# A helical minibinder against an OCRE domain-containing protein

The target is an OCRE domain-containing protein from Prymnesiophyceae, and the sequence used may be just one domain of it.

Target sequence: MPAERCFCAAARPPAQRCIDTIYAALVDAKEAAAVATPSETFEPSLDADGKILLELGEKGQYGLEALPDGRVLLFSPLIGPRYYDWDAENEWFYDKADGHLLVELLVRELMHITSVCVNL

Starting binder, 89 residues: MLPEVRELVDAERALIIASEFLLDVLDRAIEQIIELGEQAENGDPEYNPALLAVVHEQLRNFAKKQLGNERIVELADRAYDEVDAAGRQ

Computed backbone of the complex, before any changes:
């Protein structure tokens, strides 16, 4: 078994990888947002603690952060706070309460709010 | 409705998707294509080919990455070509 596939010596924890992946996708989406909603704010950033902040102006803001216990905390302007757990077998973050995947919920919400299908 | 766009709509109706969230995203993306197609056909001054290009790229990337469905990718490409052609007339 290659240790790098199951546990990379320099690999980031899954929650941090999730945050980094989502942030990159939001940055990549800025051009599409400018075309789809040119008068609207779409400003992703990382704060000093590594928390994603996506400013959408009058539409509110999203926050995502990796928690010390390995979960991801989402602050959504539509549904409020949600906690996502890592499923190591399937390699995705999911909400224990309803089974929904973080990535799928986020893509859907952003599509509704911004008309942009972010490439997550 | 333009014929290639209709085929995309029909493929969505036949698609089996495990997640209602992904179906909702797909449906909204296709509705954007439908509206752009109607604008293109009617010579609507609101027709925006830059928006068409954005919506097309997003739909094809979504179909590849989230749906894993090359049929939808192919139909999205054909629908784009059809709408783009209609908008140039």
């Amino acid at each position: 078994m290659p240790a790098e596939r199951c546990f990379c010596a320099a690999a980031r924890p899954p929650a941090q990888r999730c945050i980094d992946t989502i942030y990159a996708a939001l940055v990549d989406a800025k051009e599409a947002a400018a075309v789809a909603t040119p008068s609207e704010t779409f400003e992703p950033s990382l704060d000093a603690d590594g928390k994603i902040l996506l400013e959408l102006g009058e539409k509110g803001q999203y926050g995502l952060e990796a928690l010390p216990d390995g979960r991801v905390l989402l602050f959504s302007p539509l549904i409020g706070p949600r906690y996502y757990d890592w499923d190591a077998e399937n390699e995705w973050f999911y909400d224990k309460a309803d089974g929904h995947l973080l990535v799928e919920l986020l893509v859907r919400e952003l599509m509704h709010i911004t008309s942009v299908c972010v490439n997550l | 409705m333009l014929p290639e766009v209709r085929e995309l709509v029909d493929a969505e109706r036949a698609l089996i998707i495990a997640s209602e969230f992904l179906l909702d995203v797909l449906d909204r993306a296709i509705e954007q294509i439908i509206e752009l197609g109607e604008q293109a056909e009617n010579g609507d001054p609101e027709y925006n080919p830059a928006l068409l290009a954005v919506v097309h790229e997003q739909l094809r990337n979504f179909a590849k990455k989230q749906l894993g469905n090359e049929r939808i990718v192919e139909l999205a490409d054909r629908a784009y070509d059809e709408v783009d052609a209609a908008g140039r007339q």

The site includes a target helix spanning V103 to H112, the tail from S115 to L120, and a helical patch at A32, V35 and A36. The binder meets it mainly with helices 2 and 3. All structures and binding outcomes here are computed, and none has been tested experimentally. Each step modifies the current lead, initially the starting binder, and is compared with it. Replacements are always in the binder.

## Helix 2 and the interface margins

Step 1 is V25I, which, per the model, probably impairs recognition severely. V25 rests against target V107 and R108, whereas the isoleucine variant cannot be placed reliably. One extra methylene may be too much for a snug position.

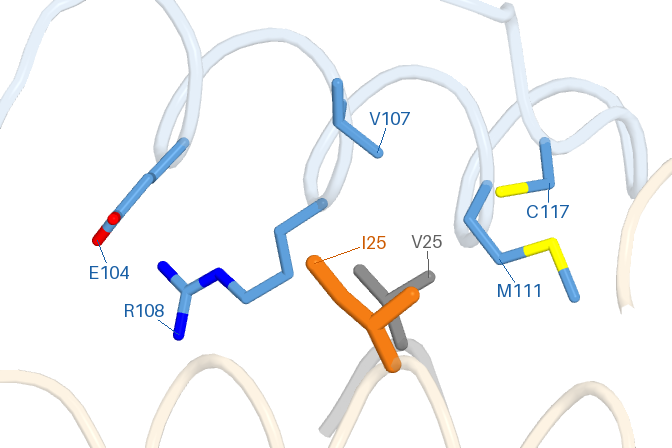
V25I overlaid on the earlier pose near target V107, R108 and M111, with the old side chain gray, the new one orange and target residues blue. The close-ups each come from a single predicted structure, whose polar contacts are dashed; only those that persist from model to model count as bonds in the text.

Step 2 is E20D/A50K, and the modeled complex suggests tighter binding. Position 20 has no consistent target contact with either acid, and position 50 only grazes target V35 before and after. Binder N61 gains packing against target N119, but the contacts neither explain the gain clearly nor credit either replacement. Both carry forward.

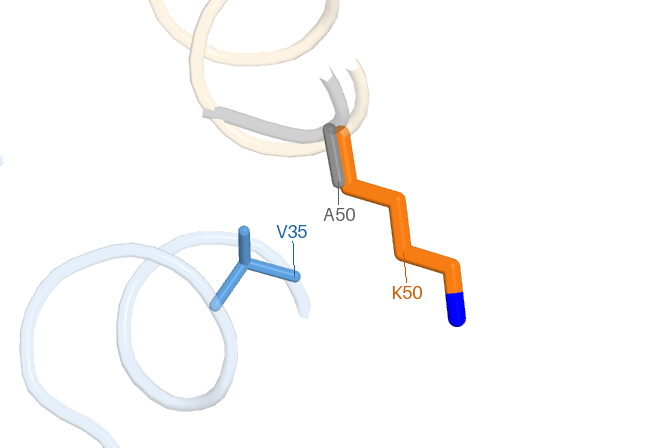
A50K beside target V35.

Step 3 is F21R/L22I, with which predicted affinity falls sharply. F21 lies across target H100, E104, L105 and R108, and L22 leans on E104. The variant has no dependable docked position. Trading an aromatic ring for a positive charge beside R108 is a plausible cause, though the branching change at 22 may contribute.

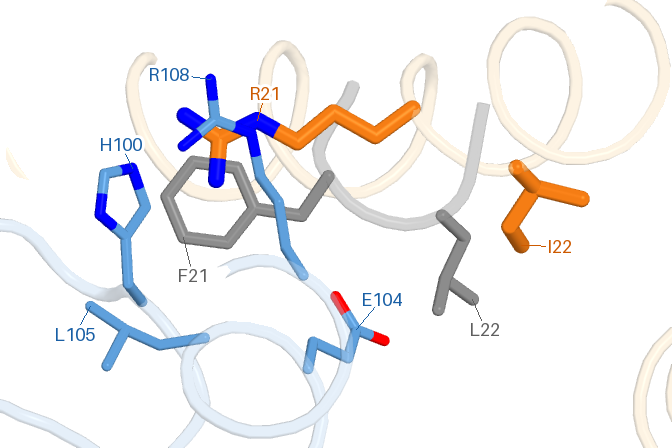
F21R/L22I overlaid on the earlier pose, with target H100, E104, L105 and R108.

## Contacts along the target helix and tail

Step 4 is N61F, and the model indicates much poorer recognition. The small, polar N61 in helix 3 sits against target N119. With phenylalanine, no convincing complex forms, so the contacts cannot show why.

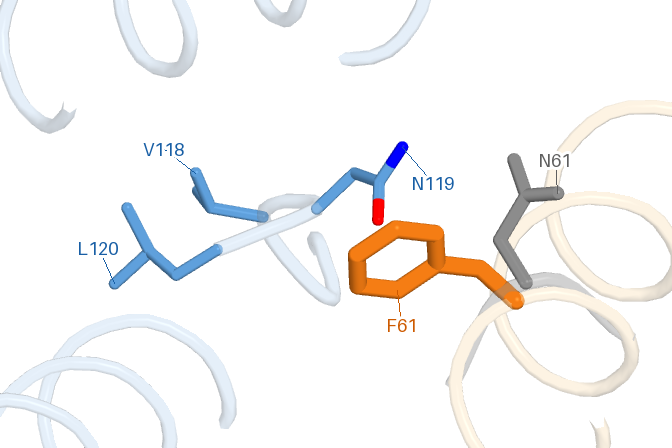
N61F overlaid on the earlier pose, near target V118, N119 and L120.

Step 5 is F21Q/Q32K, which loosens modeled binding greatly. It removes both the ring at 21 and the glutamine that hydrogen-bonds to the backbone of target S115. The binder's placement becomes uncertain, and either loss could be responsible.

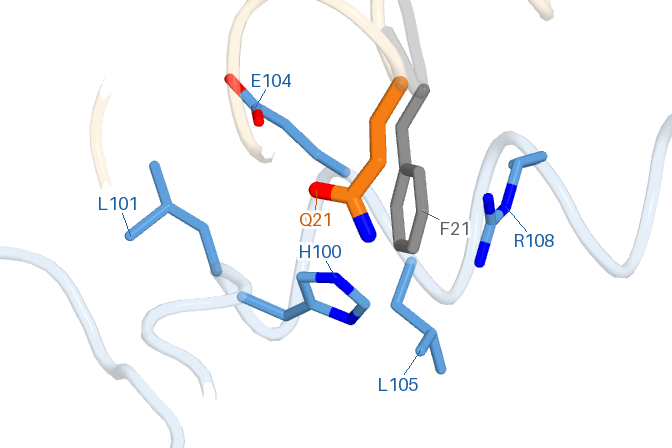
F21Q among target H100, E104, L105 and R108.

Step 6 is F21W/V25F, and expected affinity is far lower. The binder shifts: W21 moves from the patch F21 covered to target R108, E109 and H112, hydrogen-bonding to H112. F25 reaches M111, S115 and C117, where V25 touched V107, R108 and M111.

Binder F62 gains target M111 and binder K65 gains target N119. However, binder S19 and L22 lose target E104, and binder D24 loses its salt bridge to target R108. The larger rings seem to push helix 2 out of register.

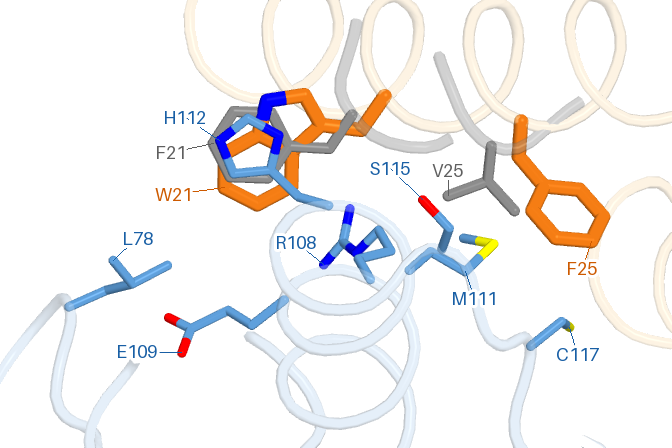
F21W/V25F with the old binder overlaid on the new pose, near target R108, E109, M111, H112, S115 and C117.

Step 7 is F21I/K65Q, which the model expects to damage recognition badly. F21 had covered its patch on the target helix and K65 had rested on target L120, but no reliable pose remains. Isoleucine is hydrophobic yet lacks a flat face, which may matter, although its effect cannot be separated from shortening and neutralizing K65.

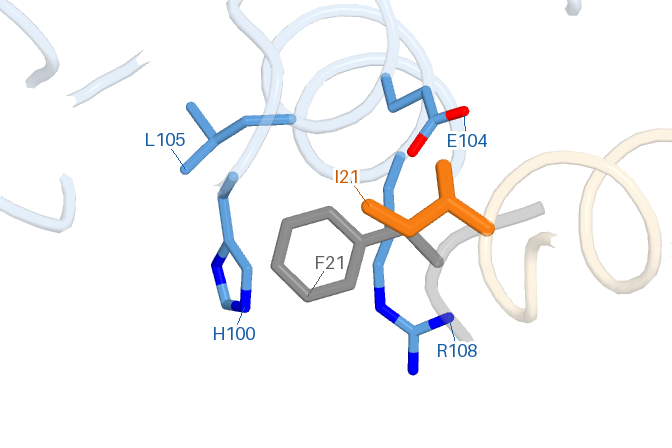
F21I with target H100, E104, L105 and R108.

Step 8 is Q66Y, and the modeled complex suggests much looser binding. Q66 hydrogen-bonds to the backbone of target L120. Tyrosine instead packs against V103, and binder N61 loses target N119. The new nonpolar contact apparently fails to compensate for a disturbed hold on the tail.

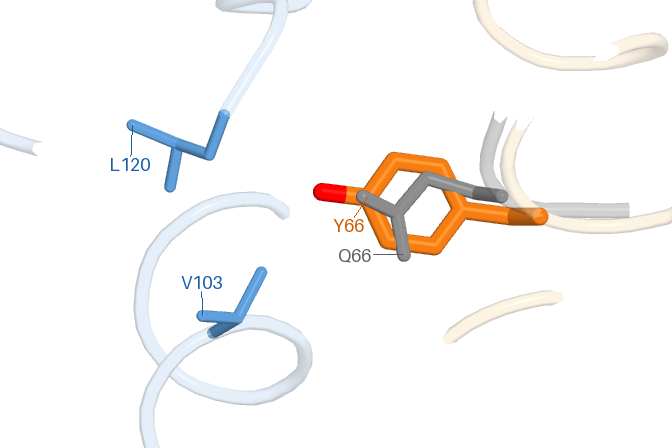
Q66Y near target V103 and L120.

## Around target M111, H112 and N119

Step 9 is R28L, and with it predicted affinity rises. In the current lead, R28 touches only target M111, while leucine packs against both M111 and H112. A compact nonpolar side chain probably suits the methionine and the histidine ring better than a long, charged one. R28L joins the current lead.

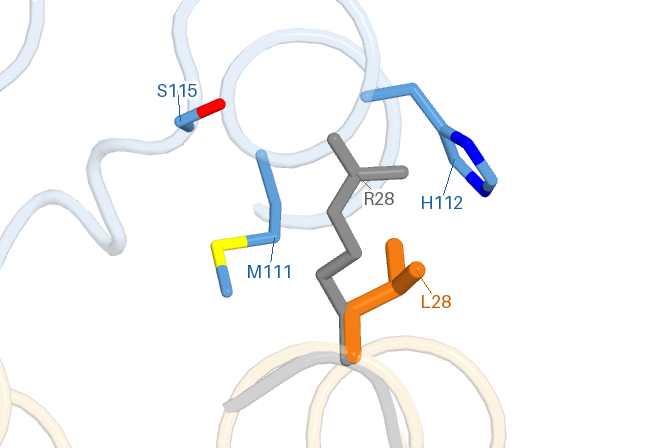
R28L beside target M111, H112 and S115.

Step 10 is L28F/N61F, which, per the model, probably impairs recognition heavily. F28 keeps target M111 and H112 and adds S115, while F61 still touches N119. Binder Q32 loses its hydrogen bond to the S115 backbone, and binder F62 loses contact with target V107. The ring at 28 may crowd Q32, but the two replacements are confounded.

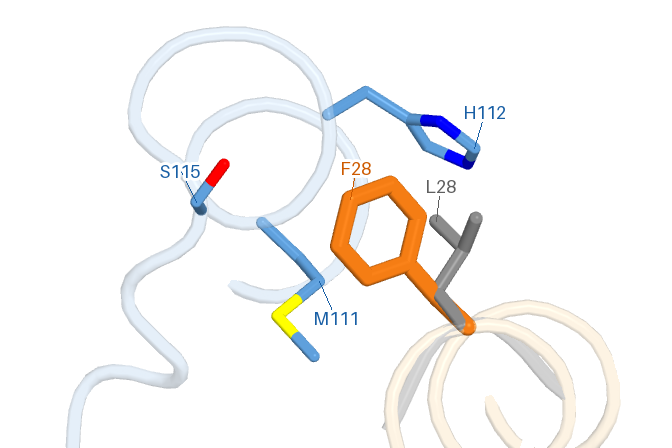
L28F beside target M111, H112 and S115.

Step 11 is N61F alone, now alongside L28, and modeled binding loosens. F61 touches target N119 as asparagine did, gaining no new partner, and F62 again leaves target V107. A large hydrophobic ring seems poorly matched to this polar neighbor. The milder drop than in step 10 suggests that L28F added a cost there.

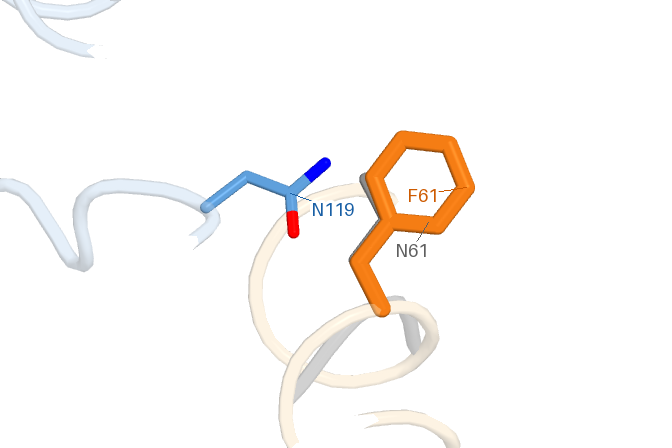
N61F against target N119.

## Helix 2 and its partners across the site

Step 12 is F21Q alone, and expected affinity drops steeply. Without the ring over target H100, E104, L105 and R108, the binder finds no trustworthy position. This isolates position 21 and suggests that a flexible amide cannot replace the ring's broad packing surface.

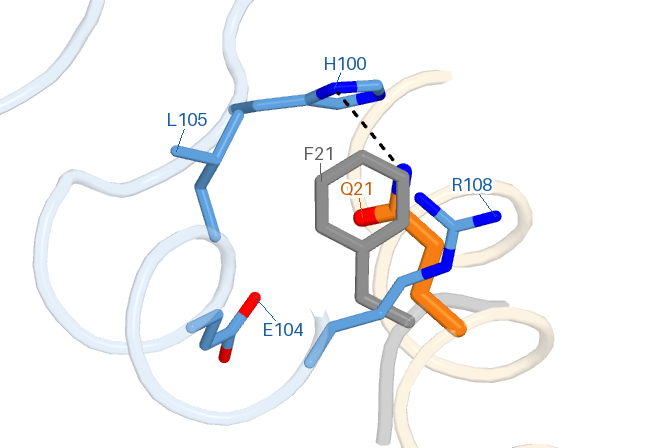
F21Q facing target H100, E104, L105 and R108.

Step 13 is L28N, which the model says probably weakens recognition drastically. Leucine's packing on target M111 and H112 gives way to an unresolved pose. Asparagine is similar in size but polar, so nonpolar surface appears to matter here. Even arginine offered some through its long carbon stem.

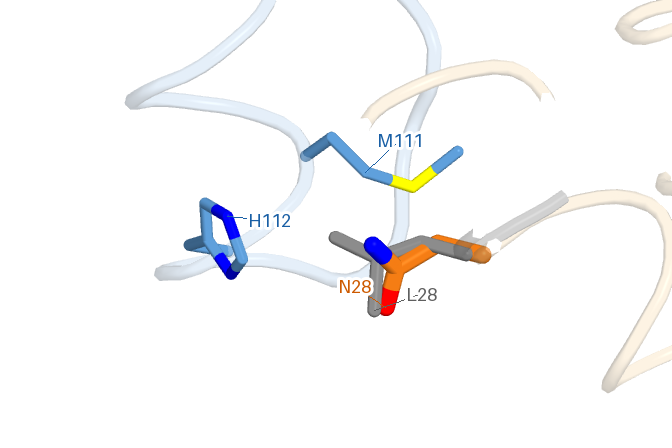
L28N beside target M111 and H112.

Step 14 is L28F/Q66Y, and the modeled complex points to looser binding. F28 again adds target S115 to M111 and H112. Y66 touches target V103 and this time keeps the hydrogen bond to the L120 backbone. Binder N61 and F62 lose target N119 and V107, respectively, so the added bulk may unsettle helix 3, though neither replacement is isolated.

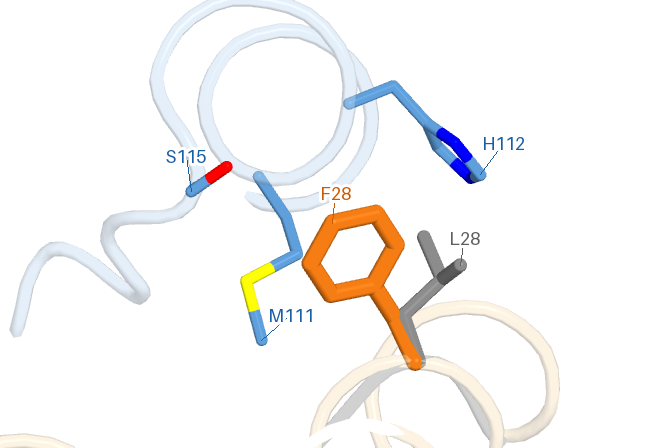
L28F with target M111, H112 and S115.

Step 15 is A29F/N61F, with which predicted affinity is far lower. A29 only brushes target M111, whereas F29 packs against M111 and C117. Position 61 stays on N119, but binder Q32 loses its bond to the S115 backbone. The drop exceeds that for N61F alone, suggesting that a ring at 29 crowds the start of the tail.

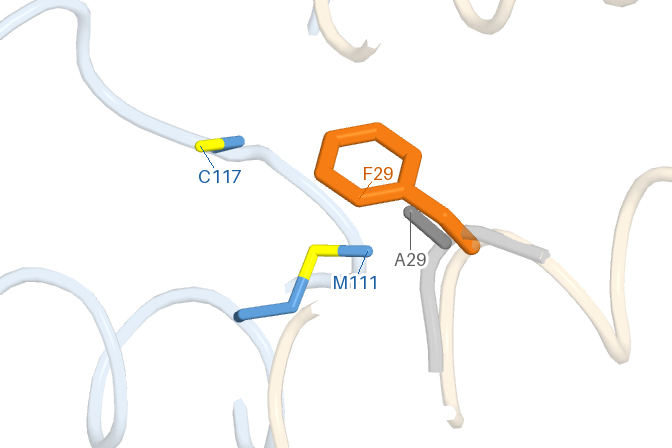
A29F near target M111 and C117.

Step 16 is L23Q, which, per the model, probably enhances recognition. Neither leucine nor glutamine contacts the target consistently, so the contacts offer no explanation. Glutamine may simply suit a position away from the interface. L23Q is kept.

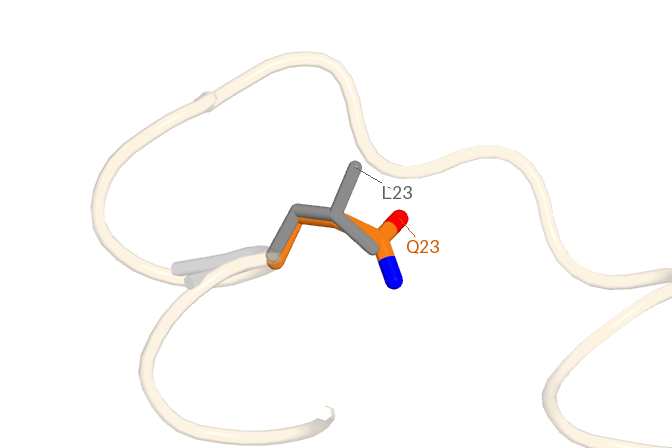
L23Q, with no target residue close enough to be drawn.

## What the target wants from a binder

The best design combines E20D, L23Q, R28L and A50K. It is predicted to bind far better than the starting binder, with a confidently modeled interface.

Final sequence: MLPEVRELVDAERALIIASDFLQDVLDLAIEQIIELGEQAENGDPEYNPKLLAVVHEQLRNFAKKQLGNERIVELADRAYDEVDAAGRQ

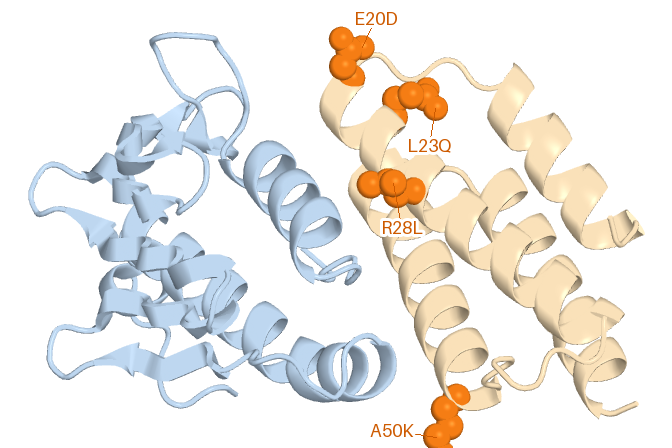
The final complex, with the target pale blue, the binder pale orange and side chains that differ from the start as orange spheres.

Along the target helix, the predictions favor phenylalanine at binder position 21, over H100, E104, L105 and R108. They favor a small valine at 25, against V107, R108 and M111, and a medium nonpolar leucine at 28, on M111 and H112. Binder S19 and D24, never varied, add polar links to target E104, R108 and H112.

Along the tail, the favored design uses polar side chains. Binder Q32, Q58 and Q66 hydrogen-bond to the backbone of target S115, C117 and L120, respectively, and binder N61 sits against target N119. Binder F62 and K65 pack on target C117 and L120, while binder L51 and V54 cover the target's A32, V35 and A36 patch.

The predictions argue against removing the ring at 21, enlarging 25 or putting a short polar residue at 28. They also disfavor new aromatics at 61 and 66, and probably at 28 and 29, even when these reach more of the target. Positions with little target contact are worth exploring, although the modeled gains there remain unexplained.